Q: What surface of the target does the binder cover? The target is a bacterial DUF4325 domain-containing protein, and its partner is a 94-residue minibinder.

Target sequence: MFGKNRFLNILRSKKYMKLQLEKFGTTLISRELGSEAYKAFQPTLRELSGNEELEIDFSGVFTLSPSWADEFLSPLFNQIGDRLTLLPSDNLSVQATIKILQEANKCLFKFKLDK

Starting binder: SSDDEEERALRRFLANFKAEQAEIKLRRLKRELAAAPEGDERTKLRAQVEQEEKEVAKLRKEVAAEEQASARGEKRDDGTDVRAELERFLRSLQ

Here is the predicted structure of the unmutated complex.
Amino acid sequence: MFGKNRFLNILRSKKYMKLQLEKFGTTLISRELGSEAYKAFQPTLRELSGNEELEIDFSGVFTLSPSWADEFLSPLFNQIGDRLTLLPSDNLSVQATIKILQEANKCLFKFKLDK
Amino acid sequence: SSDDEEERALRRFLANFKAEQAEIKLRRLKRELAAAPEGDERTKLRAQVEQEEKEVAKLRKEVAAEEQASARGEKRDDGTDVRAELERFLRSLQ
Repeated sequence: MFGKNRFLNILRSKKYMKLQLEKFGTTLISRELGSEAYKAFQPTLRELSGNEELEIDFSGVFTLSPSWADEFLSPLFNQIGDRLTLLPSDNLSVQATIKILQEANKCLFKFKLDK
Repeated sequence: SSDDEEERALRRFLANFKAEQAEIKLRRLKRELAAAPEGDERTKLRAQVEQEEKEVAKLRKEVAAEEQASARGEKRDDGTDVRAELERFLRSLQ
């Protein structure tokens, strides 16, 4: 049931859409599963208006690997650019994964800072 | 013990993340090479791809070694403090 909006839009505002990655699982470690998740997310992404932002919420994710994220976050960044915002996480695998993607792909994600 | 299991998990985590970092870099370099016109930049990219292929192969051997040690319930006692190394790796990504 990926991409269905009942879980994605609980807190939707006029300015942004929030995606909780936990809906794809708590252990996000397969490149193939990351690619499938991205394909499953495309219908929801097409509903994002041109001025809406997309926030990624890492709550509930136990493990995020660089390969899963490279098939999901990297193409998402390429598709919507600075409309993509990452929420902060204290999860070590998430932090390491994001830094690896930024360095290896020469991209700079935008964070919704400061708690 | 649970401390030994945690250390083995940290070793697998570190080895895997290093390997995946190198693999993602290699995928990027291959895309840049495929898009590069003939000339000095293309020649430089070929060399970088070759170098990174060697690095990926080396790191995948290290992942396999950590997985084998973990399956046997063994702890690599090579004098390496894996927690300190992990902290250094994570700081290097700053």

A: It covers a mostly helical patch, including target Ser65 to Glu71, Ser93 to Lys106, and Arg31. The binder's first helix lies across it, with help from the third. All structures and outcomes here are computed predictions, not laboratory measurements. Each design is compared with the reference, the best one so far.

Q: What happens with binder Phe13 to Gly, in the first helix?

A: Predicted affinity is lower, so the starting design remains the reference. The ring rests against target Ser93, whereas glycine makes no lasting contact, and binder Leu93 also leaves target Ala96. Lost packing and glycine's poor fit in helices may both contribute.

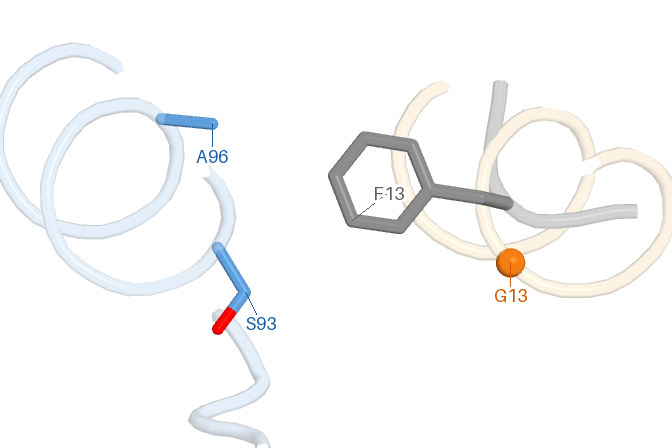
Phe13 to Gly beside target Ser93 and Ala96, with the old side chain gray, the new residue orange and the target blue. These views use one predicted model apiece and draw its polar contacts as dashes; a bond that most other predictions lack is treated as absent in the text.

Q: And binder Glu20 to Asp, further along that helix?

A: This design is superior by the score and becomes the reference. Aspartate keeps the packing against target Pro66 and the hydrogen bonds to the backbone and side chain of Ser67, and now packs against Ser67 too. The shorter acid may fit more snugly. Nearby, binder Glu23 gains a salt bridge with target Arg31.

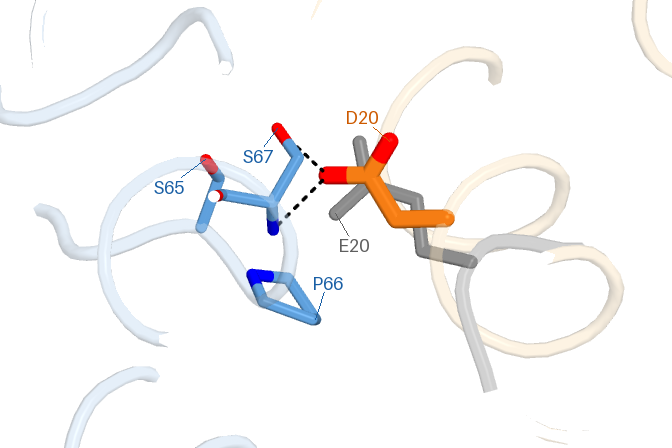
Glu20 to Asp with target Ser65, Pro66 and Ser67.

Q: What about binder Ile24 to Arg, a turn later?

A: Predicted affinity is far lower. Isoleucine sits against target Pro66, Asp70 and Ile100. With arginine the binder cannot be placed reliably, possibly because a long, charged chain suits this partly nonpolar spot poorly.

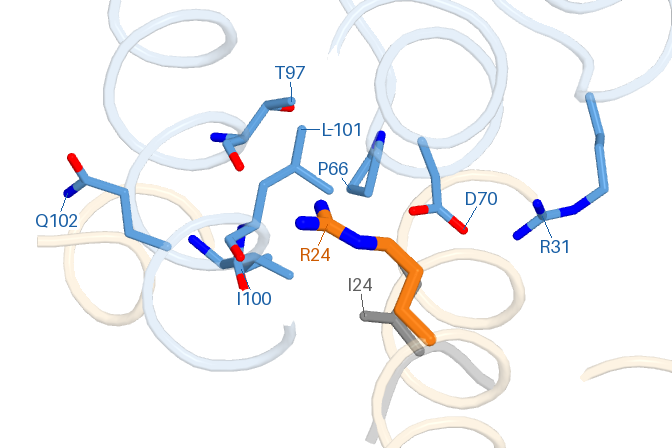
Ile24 to Arg, overlaid on the reference pose, near target Pro66, Asp70 and Ile100.

Q: How does binder Ile24 to Ala fare?

A: It is far inferior by the score. Alanine only grazes target Ile100 and Ala104 and gives up the packing against Pro66 and Asp70. Since alanine favors helices, missing bulk is the likelier cause.

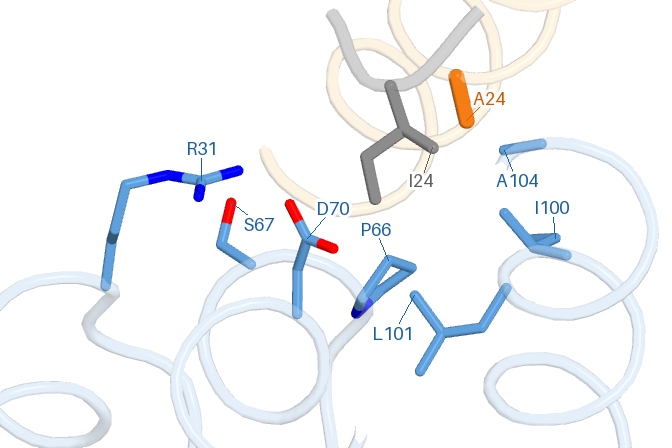
Ile24 to Ala among target Pro66, Asp70, Ile100 and Ala104.

Q: What does binder Arg91 to Val do in the third helix?

A: Predicted affinity is about the same, and the mutation is not kept. Arginine touches target Leu92, while valine has no stable partner, which suggests that this contact matters little.

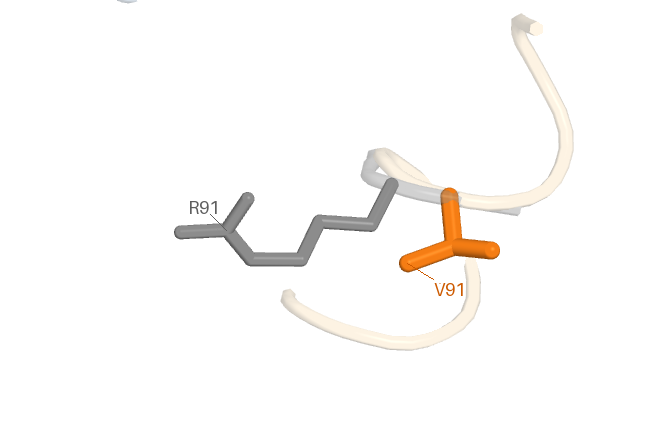
Arg91 to Val, with the old binder overlaid on the new pose and no target residue close enough to draw.

Q: And binder Ile24 to Ser?

A: By the score it is far inferior. No dependable binding arrangement emerges. Small, polar serine presumably cannot replace isoleucine's hydrocarbon against target Pro66 and Ile100.

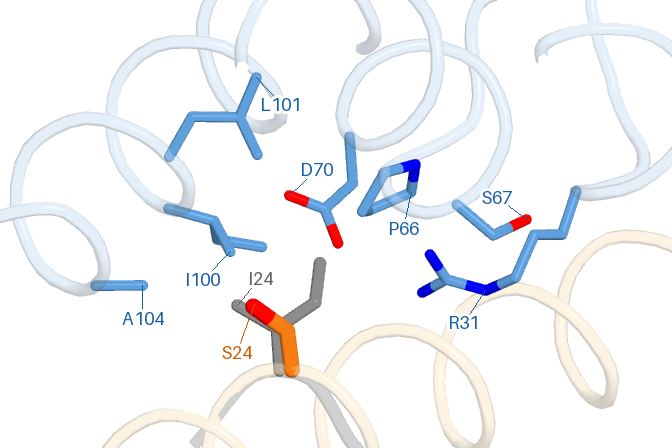
Ile24 to Ser, overlaid on the reference pose, near target Pro66, Asp70 and Ile100.

Q: What comes of binder Asp20 to Thr?

A: Predicted affinity is much lower, and the binder's placement becomes uncertain. Aspartate hydrogen-bonds to target Ser67. Threonine's hydroxyl, on a short, branched side chain, may be unable to reproduce the carboxylate's geometry.

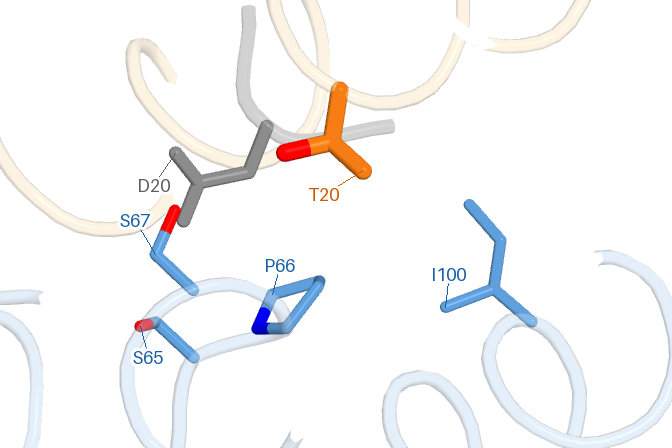
Asp20 to Thr beside target Ser65, Pro66 and Ser67.

Q: How about binder Gln21 to Tyr, next door?

A: Predicted affinity is higher, making this the reference, with Asp20 retained. Glutamine meets only target Ile100, whereas tyrosine spreads over Ile100, Glu103 and Ala104. The ring's broader coverage of that helix apparently outweighs binder Asp20 losing its packing and side-chain hydrogen bond with target Ser67.

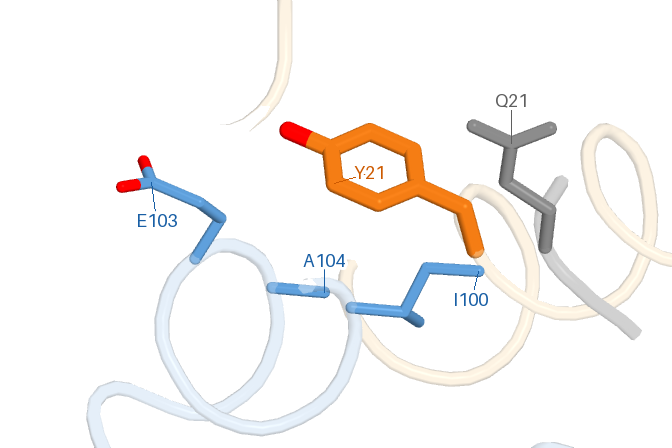
Gln21 to Tyr with target Ile100, Glu103 and Ala104.

Q: With Tyr21 in place, what does binder Ile24 to Arg give?

A: The design is again far inferior by the score. Isoleucine here contacts target Pro66, Asp70, Ala104 and Asn105, while arginine yields no trustworthy pose. Having target Asp70 nearby does not seem enough to accommodate it.

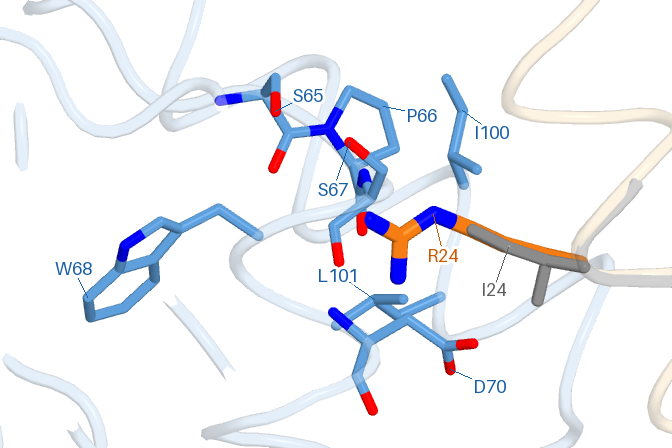
Ile24 to Arg, overlaid on the reference pose, near target Pro66, Trp68, Asp70 and Ile100.

Q: And binder Arg28 to His, later in the first helix?

A: Predicted affinity is lower. Arginine hydrogen-bonds to the backbone of target Ala104 and lies along Ala104, Asn105 and Lys106, which histidine merely brushes. Its reach appears worth the cost of sitting near the like-charged Lys106.

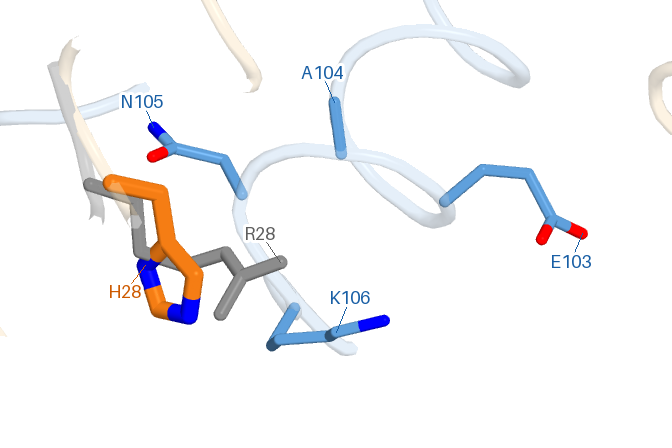
Arg28 to His beside target Ala104, Asn105 and Lys106.

Q: What about binder Arg27 to Ile, Arg28 to Tyr and, at the chain's end, Gln94 to Arg?

A: Together they are far inferior by the score. Binder position 27 loses its salt bridge with target Glu71. Tyr28 gains a hydrogen bond to target Asp70 but lacks the one to Ala104, and position 94 loses its backbone hydrogen bond to target Glu103. Any of these losses could contribute.

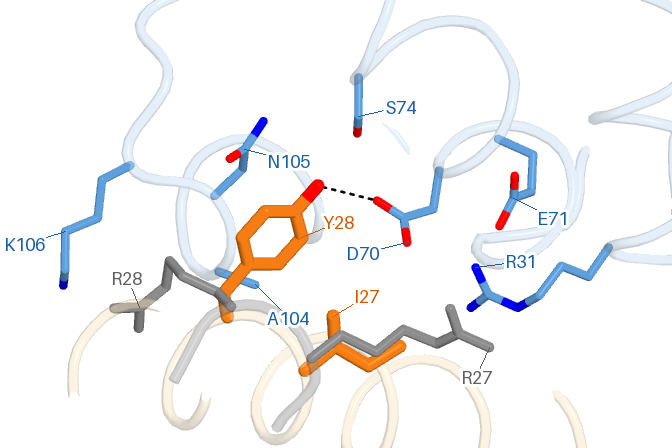
Arg28 to Tyr and Arg27 to Ile near target Arg31, Asp70, Glu71 and Ala104.

Q: How does binder Asp20 to Ile turn out?

A: It has far lower predicted affinity. Isoleucine still touches target Pro66, but its side chain cannot hydrogen-bond to the Ser67 backbone, and binder Phe13 and Phe17 both lose target Ser93. Packing alone seems insufficient at this position.

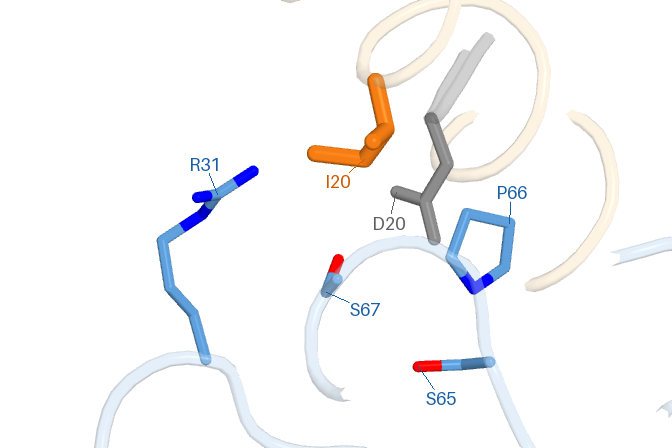
Asp20 to Ile with target Arg31, Ser65, Pro66 and Ser67.

Q: And binder Phe17 to Asp, Asp20 to Gly and Ile24 to Asn?

A: That combination is far inferior by the score, with no reliable pose. In the reference, Phe17 spans target Ser65, Pro66, Ser93, Ala96, Thr97 and Ile100. Removing that ring along with the binder's Asp20 and Ile24 side chains probably dismantles the center of the interface, though each mutation's share is unknown.

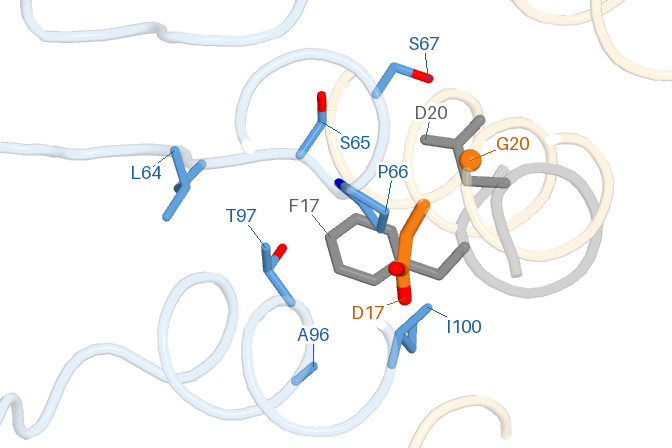
Phe17 to Asp and Asp20 to Gly near target Pro66, Ser67, Thr97 and Ile100.

Q: What of binder Asp3 to Ala, Lys75 to Val and Leu90 to Asp?

A: Predicted affinity is higher, and all three enter the reference. In the third helix, position 90 trades packing against target Ala96 for a salt bridge with Lys99. Binder positions 3, in the first helix, and 75, in a loop, have no steady target contact before or after. The charge pair is a plausible explanation, but no design isolates it.

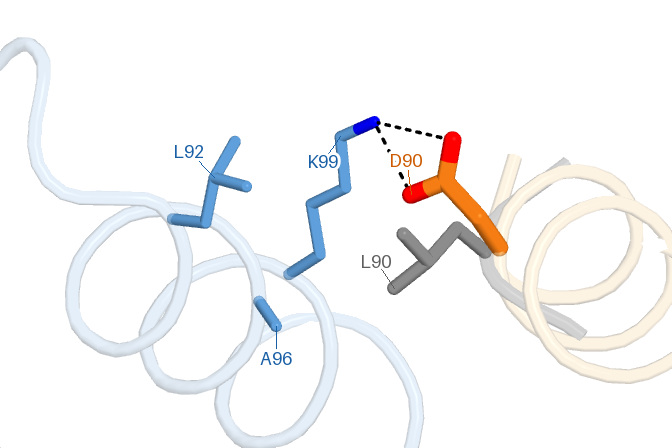
Leu90 to Asp beside target Leu92, Ala96 and Lys99.

Q: What happens with binder Pro37 to Lys?

A: It is level by the score, so the reference keeps proline. Neither residue engages the target from this loop.

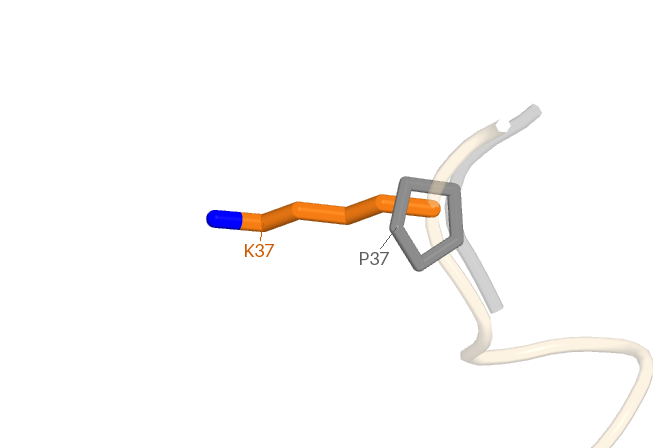
Pro37 to Lys, with no target residue near enough to draw.

Q: How about binder Arg27 to Asp, Arg28 to Val and Arg31 to Tyr?

A: Predicted affinity is far lower, and no convincing complex emerges. In the reference, these first-helix arginines respectively pair with target Glu71, hydrogen-bond to the Ala104 backbone and hydrogen-bond to Asn105. Losing them, and putting an acid near target Glu71, could explain the result.

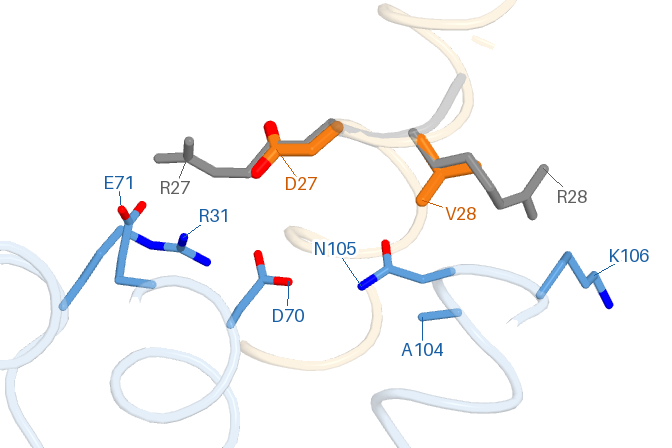
Arg28 to Val and Arg27 to Asp, overlaid on the reference pose, near target Glu71, Ala104 and Asn105.

Q: And binder Val82 to Pro, Asp90 to Leu and Leu93 to Ile, all in the third helix?

A: This design is far inferior by the score. Leu90 returns to target Ala96 without the Lys99 salt bridge. Ile93 keeps target Ile100 but loses Lys99 and Glu103, and binder Phe89 comes off target Ile100. Position 82 makes no stable contact either way, but proline may distort the helix. These effects cannot be separated.

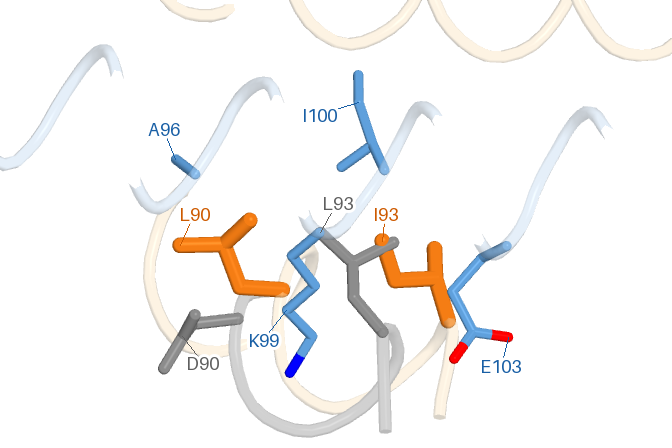
Leu93 to Ile and Asp90 to Leu with target Ala96, Lys99, Ile100 and Glu103.

Q: Which design is best overall?

A: The one carrying Asp3 to Ala, Glu20 to Asp, Gln21 to Tyr, Lys75 to Val and Leu90 to Asp. Its predicted affinity is far higher than the starting design's, and its interface is modelled with confidence.

Final binder: SSADEEERALRRFLANFKADYAEIKLRRLKRELAAAPEGDERTKLRAQVEQEEKEVAKLRKEVAAEEQASARGEVRDDGTDVRAELERFDRSLQ

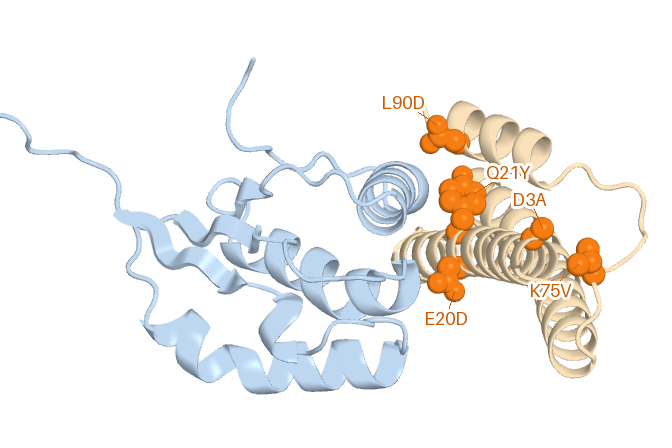
The whole final complex, with the target pale blue, the binder pale orange and side chains that differ from the start as orange spheres.

Q: What does this target want from a binder?

A: The predictions favor a helix that sets nonpolar bulk against the target surface around Pro66 and Ile100. Binder Ile24 is the clearest case, with Phe17 packing broadly nearby and Phe13 covering target Ser93. They favor a short acid at binder position 20 for the target's Ser67 backbone, tyrosine at 21 across target Ile100, Glu103 and Ala104, and a long hydrogen-bond donor at 28 for the Ala104 backbone.

Support for binder Phe17, for Arg27 facing target Glu71, and for Asp90 and Leu93 facing target Lys99 comes only from contacts and combined mutations, so it is less certain. The predictions disfavor small, polar or positively charged residues at binder position 24, threonine or isoleucine at 20, glycine at 13 and histidine at 28.